# Nanobody substitutions against HALO4296

The target is UPF0225 protein HALO4296, from Gammaproteobacteria.

Target sequence: MTPTTDLSCPCGSHLTLEQCCGRYHQGELAPTPEALMRSRYAAFVLGLTDYLLATWHPSTRPGELTPDPEAEWKSLSIVAAEPPREDTGYVHFKACFYERGREQGGAKKRWHVLEEVSRFVKEQQRWWYIDGTPTLSRLKPGRNDPCLCGSGRKLKRCCGG

Starting nanobody, numbered sequentially along the chain: QVQLQESGGGLVQAGGSLRLSCAASGTGFIPAVMGWYRQAPGKERELVASILFNIMTSYADSVKGRFTISRDNAKNTVYLQMNSLKPEDTAVYYCAVGDTTNPGREEGYQYWGQGTQVTVSS

Co-folded model of the target and the binder:
């Protein structure tokens, strides 16, 4: 029996995982580039490497991939997701994460934003991830700033505590 | 213009270790992907390992568990720690960098190093 979770989907849709990206992880085809992009982000958060490979277009798919276990992904924001033109779509997103592995006592987390314009193509009635043009930036949030996870709590009382 | 400088190759006995380094200079940006390819005599060049920033790695099946890729974004330098080396690992190793998330194809890498020889004796 698969456990039922009421936890919100990591992609930030405010639906449960089961009602959102979990459907695509279980085999339903994502209907749009944005839905596919969100489901792939959730797969990164959840460590679903087979899903990431299975949705990557064969012409650009790596033979293997391993998400860095020290990256703790905390939020996703969709900057733009224009309607696809015929069989090509683009999604512009930002995702925040921090490096966890060296935090002992007073060590500060290193926060990053990954920003990418991702390219998708539709072939045989399904969307595929092709590639993207990413950038990586450092963030230095203050302890009393709103948490980068989007909870609305101060950083020191949320992901920074 | 971006230039790549490999170092760390050489001759080593089977079971030994080497650490390759590749520094990218002449760039005003952090390369999105950095990787290592290798080419043995008479063989096609093949991906060994790649790394997207500090968030995702990919390895060829033949090296998984023995090789570790890492990078230092402040120095735009990528490393390949090669442990438990086998004679089959003998090849010229090339550093490559690109600006897309396309580690699975050579076309995703715009700049290539001159290569460094790794020779593993039995």
């Amino acid at each position: 029996m698969t456990p039922t979770t009421d936890l919100s989907c990591p992609c930030g849709s405010h639906l449960t995982l089961e009602q959102c990206c979990g459907r695509y992880h279980q085999g339903e085809l994502a209907p749009t580039p944005e839905a596919l992009m969100r489901s792939r982000y959730a797969a990164f958060v959840l460590g679903l490497t087979d899903y990431l490979l299975a949705t990557w277009h064969p012409s650009t798919r790596p033979g293997e991939l391993t998400p860095d276990p020290e990256a703790e992904w905390k939020s996703l924001s969709i900057v733009a997701a224009e309607p696809p033109r015929e069989d090509t779509g683009y999604v512009h997103f930002k995702a925040c994460f921090y490096e966890r592995g060296r935090e002992q006592g007073g060590a500060k987390k290193r926060w990053h934003v990954l920003e990418e314009v991702s390219r998708f193509v539709k072939e045989q009635q399904r969307w595929w991830y092709i590639d993207g043009t990413p950038t990586l930036s450092r963030l230095k949030p203050g302890r009393n700033d709103p948490c980068l996870c989007g909870s609305g709590r101060k950083l020191k009382r949320c992901c920074g505590g | 213009q971006v230039q790549l400088q490999e170092s760390g190759g050489g001759l080593v006995q089977a079971g030994g270790s080497l650490r390759l380094s590749c520094a990218a200079s002449g760039t005003g940006f952090i390369p999105a992907v950095m990787g290592w390819y290798r080419q043995a005599p008479g063989k096609e060049r093949e991906l060994v390992a790649s790394i997207l920033f500090n968030i995702m790695t990919s390895y060829a099946d033949s090296v998984k568990g023995r090789f570790t890729i890492s990078r230092d974004n402040a120095k735009n330098t990528v490393y390949l720690q090669m442990n438990s080396l086998k004679p089959e690992d003998t090849a010229v190793y090339y550093c490559a960098v690109g600006d897309t998330t396309n580690p699975g194809r050579e076309e995703g890498y715009q700049y290539w190093g001159q290569g460094t020889q790794v020779t593993v004796s039995s």

All structures and changes in binding here come from computation, not measurement.

## CDR2 and the target's aromatic patch

The first mutant has leucine in place of Ile55, alanine in place of Thr100 and glycine in place of Arg105. It is predicted to bind more weakly than the starting design. In CDR2, leucine still meets the target's Trp73 and Phe97 but misses Leu114. In CDR3, position 100 stays peripheral, while glycine gives up arginine's contacts with the target's Ser59 and Thr60. The pose also shifts, and either loss could contribute.

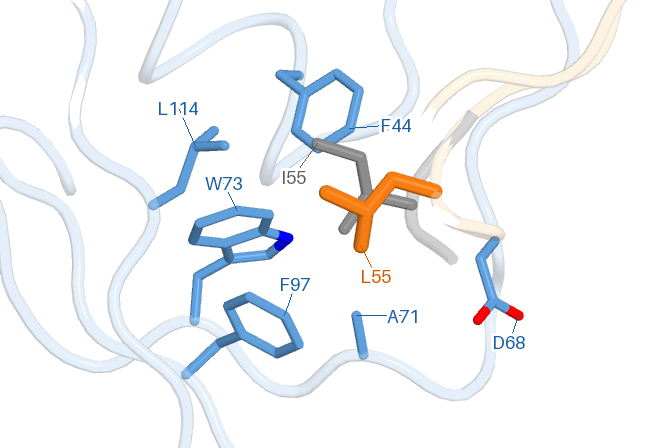
Leucine (orange) in place of Ile55 (gray), with target residues in blue, including Trp73, Phe97 and Leu114. Throughout, dashed lines are the polar contacts of just the one model drawn; a bond that most other predictions lack is treated as absent in the text.

Threonine in place of Ile55, with aspartate in place of Tyr59: a far worse binder, by prediction. Smaller and more polar, threonine keeps the target's Trp73 but loses Phe97 and Leu114. The binder's position 59 loses its backbone hydrogen bond to the target's Glu64, and binder Asp61 now lies near that like charge. Poorer hydrophobic burial and repulsion are plausible causes.

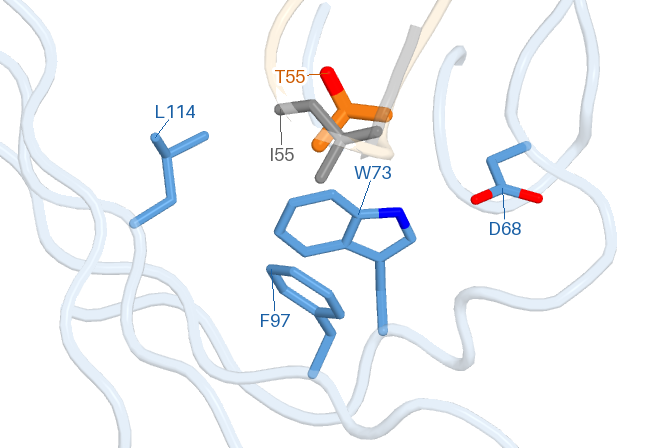
Threonine in place of Ile55, with the target's Asp68, Trp73, Phe97 and Leu114.

## The flanks of CDR2 and the tip of CDR3

With serine in place of Thr57, asparagine in place of Ser58 and isoleucine in place of Asn102, predicted binding improves. Serine preserves the backbone hydrogen bond to the target's Thr66, while Asn58 gives up a hydrogen bond to the target's Glu64 and only grazes that loop. Ile102 keeps the target's Thr60 and reaches Asp131 too. That added contact may help, though no substitution is isolated. All three carry forward in the new incumbent, the best design so far.

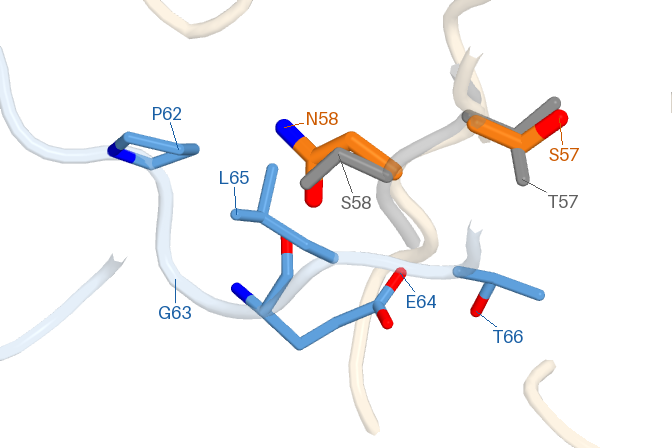
Serine in place of Thr57 and asparagine in place of Ser58, beside target residues Pro62 to Thr66.

Arginine in place of Asn54 and histidine in place of Ile102 compute as negative for binding against the incumbent. Asn54 hydrogen-bonds to the target's Glu99, whereas arginine forms salt bridges with both Glu99 and Asp68. His102 retains the target's Thr60 but loses Asp131. Exposed salt bridges compete with water, so these may be worth less than they appear.

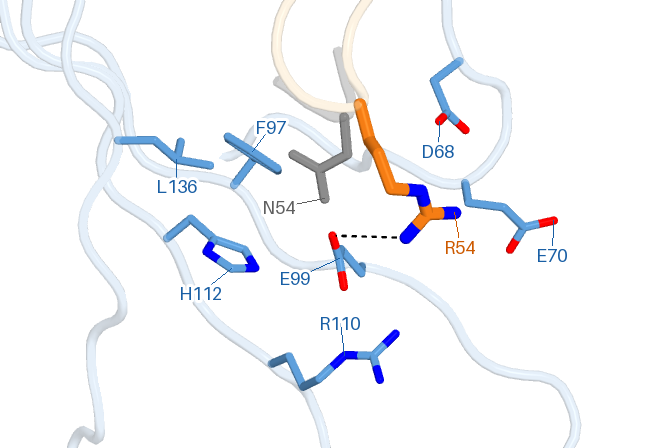
Arginine in place of Asn54, near the target's Asp68, Phe97 and Glu99.

Predicted affinity with serine in place of Asn54 and histidine in place of Asn58 is badly compromised. Serine keeps the hydrogen bond to the target's Glu99, and histidine rests against its Pro62. Binder Ile30 and Ile55 even gain contacts, with the target's Leu136 and Phe44 respectively. The contacts do not explain the drop.

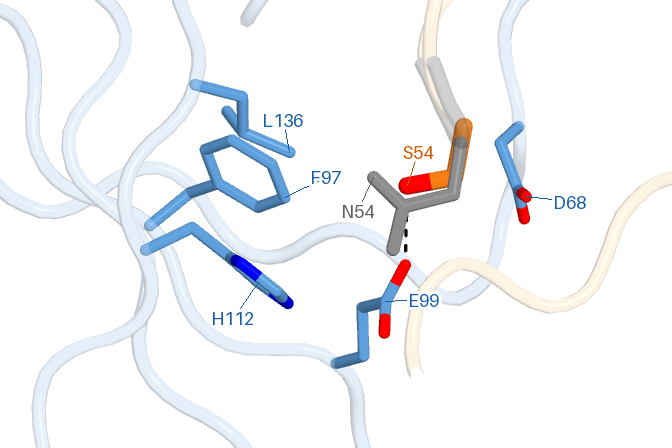
Serine in place of Asn54, with the target's Asp68, Phe97 and Glu99.

## Around the target's Pro134 and Leu114

The mutant with tyrosine in place of both Ala32 and Thr100 is expected to bind far more weakly than the incumbent. Ala32, in CDR1, sits against the target's Pro134, and Thr100 skims Gly132 and Pro134. The mutant cannot be placed reliably, so its contacts are unknown. Two large rings may crowd this stretch.

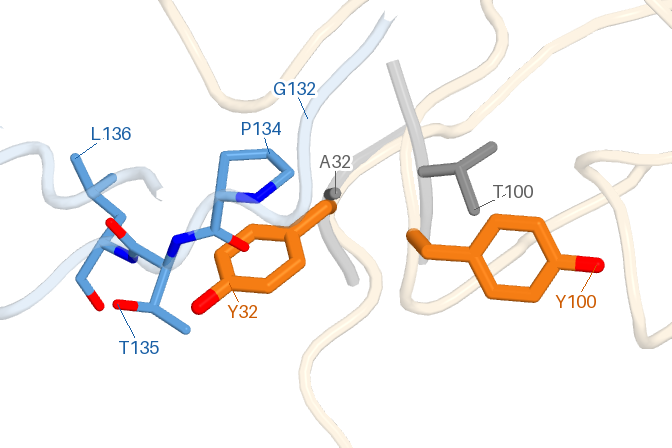
Tyrosine in place of Ala32 and Thr100, overlaid on the earlier pose near the target's Gly132 and Pro134.

Threonine in place of Ile55, aspartate in place of Asn58 and isoleucine in place of Thr100: a much worse binder in the model. Threonine again loses the target's Phe97 and Leu114. Asp58 hydrogen-bonds to the target's Gly63 and Glu64 backbone but brings negative charge near Glu64, and binder Tyr59 loses its bond there. Ile100 gains the target's Asp131 as Ile102 loses it. The new contacts apparently fail to offset the losses.

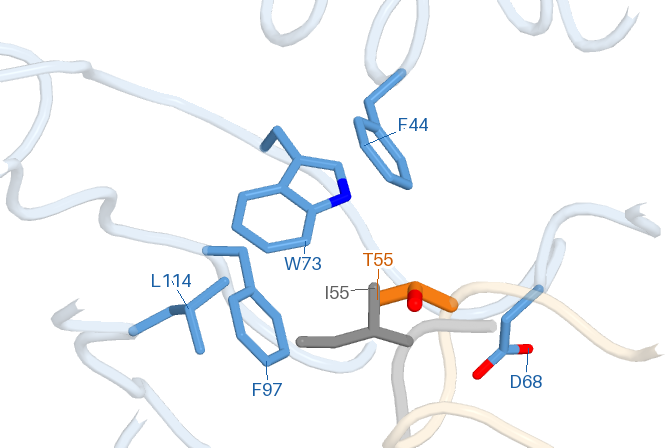
Threonine in place of Ile55, shown with the target's Phe44, Trp73, Phe97 and Leu114.

After methionine in place of Phe53 and histidine in place of Ile102, predicted binding falls sharply. The CDR2 phenylalanine lies across the target's Leu114, Pro134, Thr135 and Leu136, a surface that flexible methionine may cover less well. Without a dependable pose, and with Ile102 also replaced, that remains an inference.

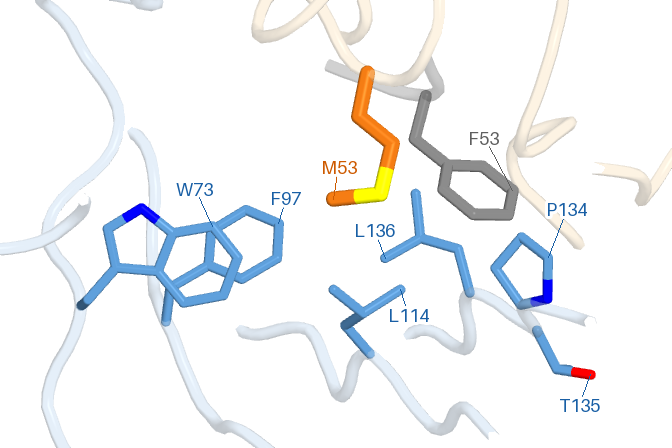
Methionine in place of Phe53, with the target's Leu114, Pro134, Thr135 and Leu136.

## The middle of CDR2 and the target's loops

Phenylalanine in place of Ile55 and valine in place of Asn58 give a computed outcome that is negative for binding. The ring keeps isoleucine's partners and adds the target's Phe44, while valine settles against its Pro62 and Leu65. Binder Tyr59 loses some contact with the target's Glu64, but the contacts otherwise offer little explanation. More hydrophobic bulk does not guarantee a gain.

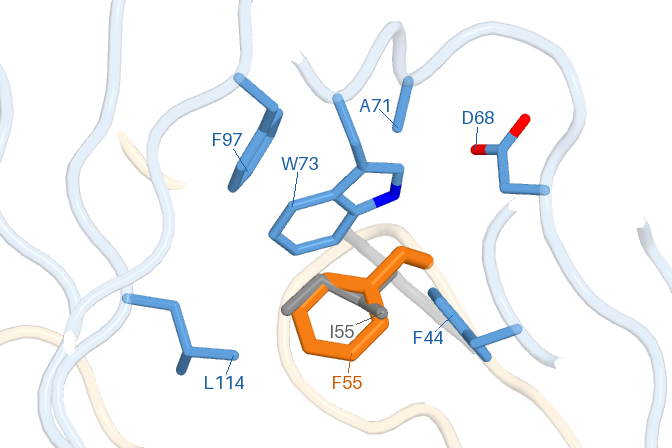
Phenylalanine in place of Ile55, among the target's Phe44, Trp73, Phe97 and Leu114.

With arginine in place of Asn58 and tyrosine in place of Ile102, modelled affinity is severely compromised. Arginine leans on the target's Pro62, and tyrosine trades its Thr60 and Asp131 for Trp56. Binder Tyr59 loses its hydrogen bond to the target's Glu64, and binder Thr101 loses the target's Tyr129 and Pro134. The larger side chains may unseat their neighbors.

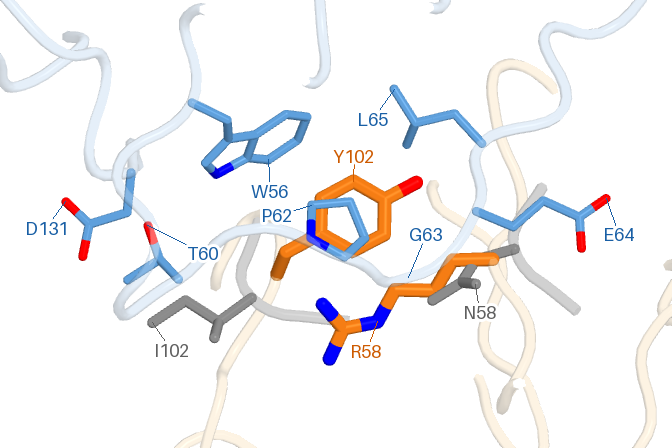
Arginine in place of Asn58 and tyrosine in place of Ile102, with the target's Trp56, Thr60, Pro62 and Asp131.

The next mutant carries methionine in place of Ile55 and asparagine in place of Arg105. It is predicted to be much the weaker binder. Methionine touches the target's Phe44 and Trp73 but leaves Phe97 and Leu114, and its backbone bond moves from Asp68 to Thr66. Binder Ser57 and Tyr59 lose their backbone bonds, suggesting that CDR2 slips out of register. Asn105 loses the bond to the target's Ser59.

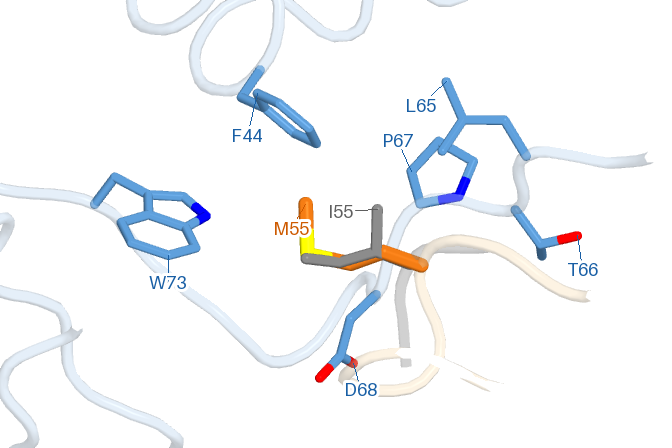
Methionine in place of Ile55, with the old binder overlaid on the new pose, near the target's Phe44, Thr66, Asp68 and Trp73.

Asparagine in place of Met56, tyrosine in place of Thr100 and threonine in place of Arg105: a far worse predicted binder. No trustworthy pose emerges. Met56 nestles against the target's Phe44, Trp56 and Leu65, hydrophobic surroundings that probably suit an amide poorly. The CDR3 substitutions could also contribute, by adding bulk and shortening the side chain that reaches the target's Ser59.

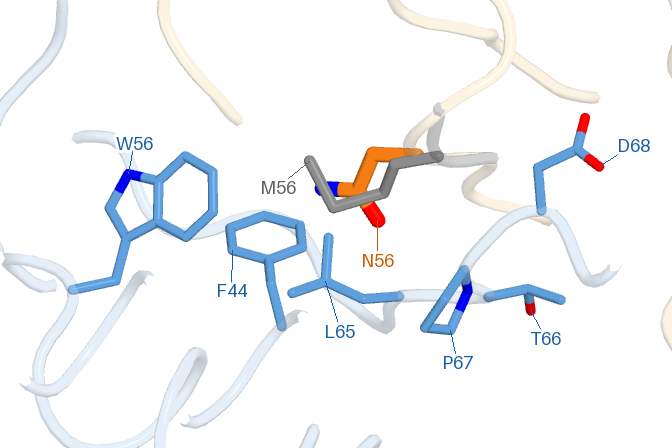
Asparagine in place of Met56, overlaid on the earlier pose beside the target's Phe44, Trp56 and Leu65.

With tyrosine in place of Phe53 and tryptophan in place of Met56, expected binding is greatly reduced. Tyrosine retains only the target's Leu136. The tryptophan keeps the target's Phe44 and Leu65 but loses the target's own Trp56, while binder Ile55 exchanges Phe97 for Phe44. Both sites seem sensitive to shape, though their effects cannot be separated.

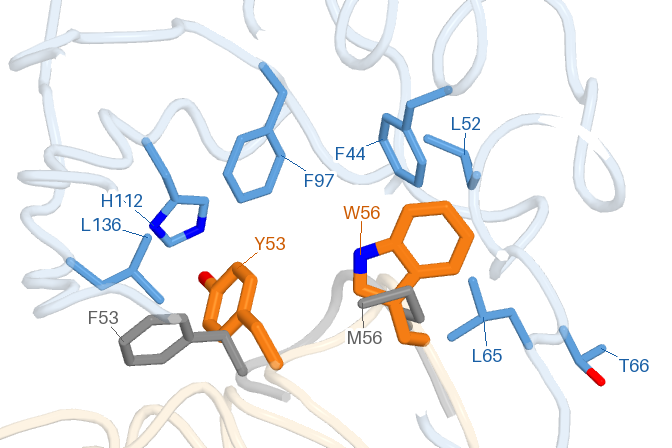
Tyrosine in place of Phe53 and tryptophan in place of Met56, with the target's Phe44, Leu65 and Leu136.

## The rim of the interface

Tryptophan in place of both Tyr59 and Asp99 computes as roughly flat for binding. Trp59 keeps the backbone hydrogen bond to the target's Glu64 but loses the packing there, and binder Ile55 loses the target's Leu114. In CDR3, Trp99 only brushes the target's Gly132, Thr133 and Pro134. Small gains and losses may cancel, and the incumbent stays.

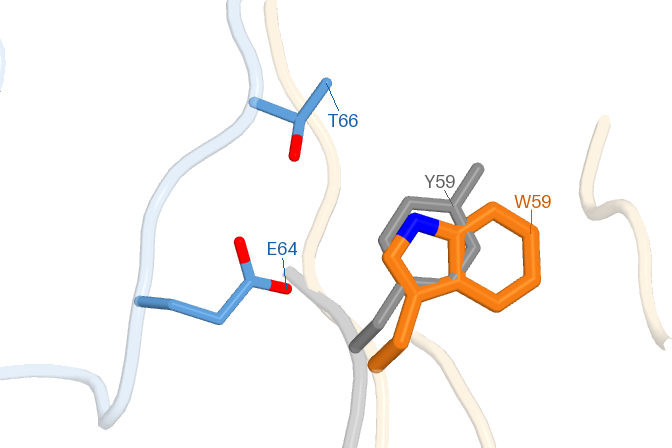
Tryptophan in place of Tyr59, beside the target's Glu64 and Thr66.

Tyrosine in place of Ile102 and asparagine in place of Arg105 leave predicted affinity compromised. Tyrosine keeps the target's Thr60 and takes over the hydrogen bond to its Ser59 backbone, which Asn105 cannot maintain. Contact with the target's Asp131 disappears again, suggesting that isoleucine fits this spot better than a ring.

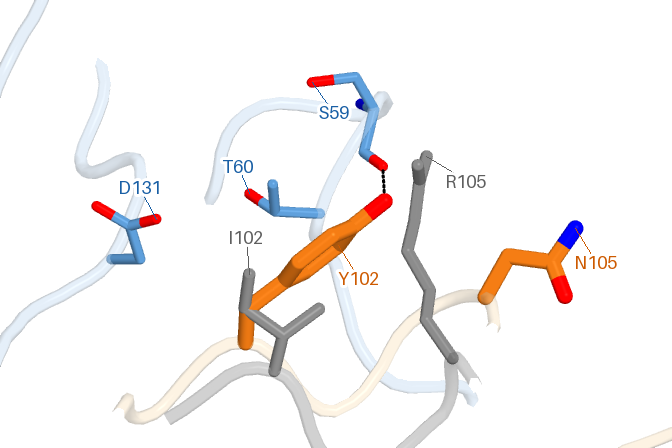
Tyrosine in place of Ile102 and asparagine in place of Arg105, with the target's Ser59, Thr60 and Asp131.

A mutant with isoleucine in place of Pro31 and phenylalanine in place of Asp99 is predicted to bind more strongly than the incumbent. Neither residue at CDR1 position 31 makes a lasting target contact. Aspartate just grazes the target's Pro134, and phenylalanine does likewise with Gly132 through Pro134. These contacts do not explain the gain, which might reflect loop shape or the removal of a charge. Both substitutions are kept.

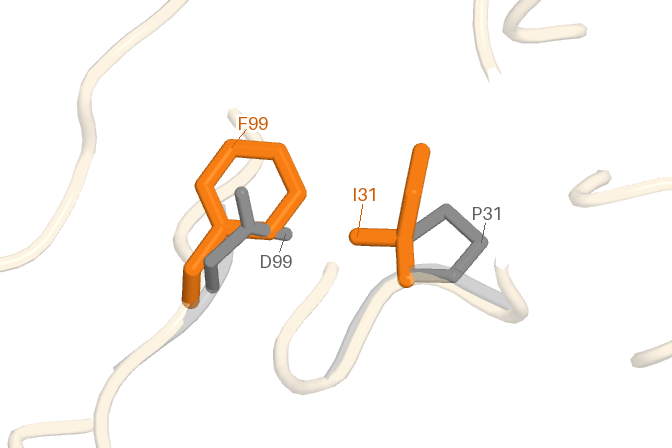
Isoleucine in place of Pro31 and phenylalanine in place of Asp99, with no target residue close enough to draw.

## What the predictions favor

That last mutant is the best overall, carrying Ile31, Ser57, Asn58, Phe99 and Ile102. Its interface is modelled with confidence, and its predicted binding is far better than the starting design's.

Final sequence: QVQLQESGGGLVQAGGSLRLSCAASGTGFIIAVMGWYRQAPGKERELVASILFNIMSNYADSVKGRFTISRDNAKNTVYLQMNSLKPEDTAVYYCAVGFTTIPGREEGYQYWGQGTQVTVSS

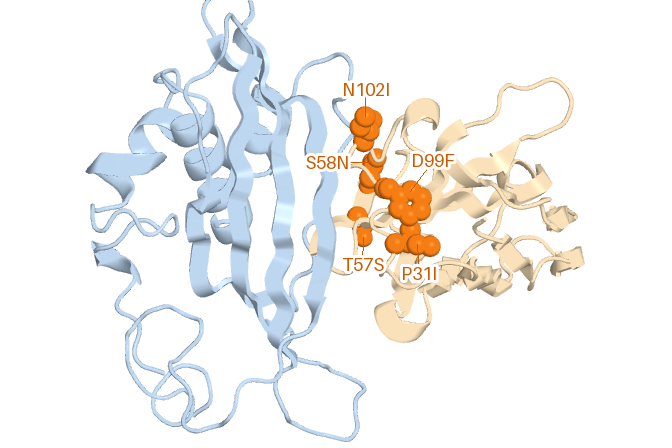
The final complex, with the target pale blue, the binder pale orange and side chains that differ from the start as orange spheres.

The predictions favor a closely fitted hydrophobic core in CDR2: Phe53 across the target's Leu114 and Pro134 to Leu136, branched Ile55 against its Phe44, Trp73, Phe97 and Leu114, and flexible Met56 against its Phe44 and Leu65. Binder positions 55, 57 and 59 hydrogen-bond through their backbones to the target's Asp68, Thr66 and Glu64 respectively. Binder Asn54 pairs with the target's Glu99, and framework Lys64 forms a salt bridge with the target's Glu64.

In CDR3, they favor Thr101 hydrogen-bonding to the target's Tyr129 and Gly132, aliphatic Ile102 spanning its Thr60 and Asp131, Pro103 against its Trp56 and Pro62, and long Arg105 reaching its Ser59. Binder position 99 accepts an aromatic ring.

They argue against reshaping the core or making it polar, adding acids near the target's Glu64, shortening Arg105, and placing bulky side chains at binder positions 32, 58, 100 or 102. Because every mutant combines substitutions, these preferences remain inferences.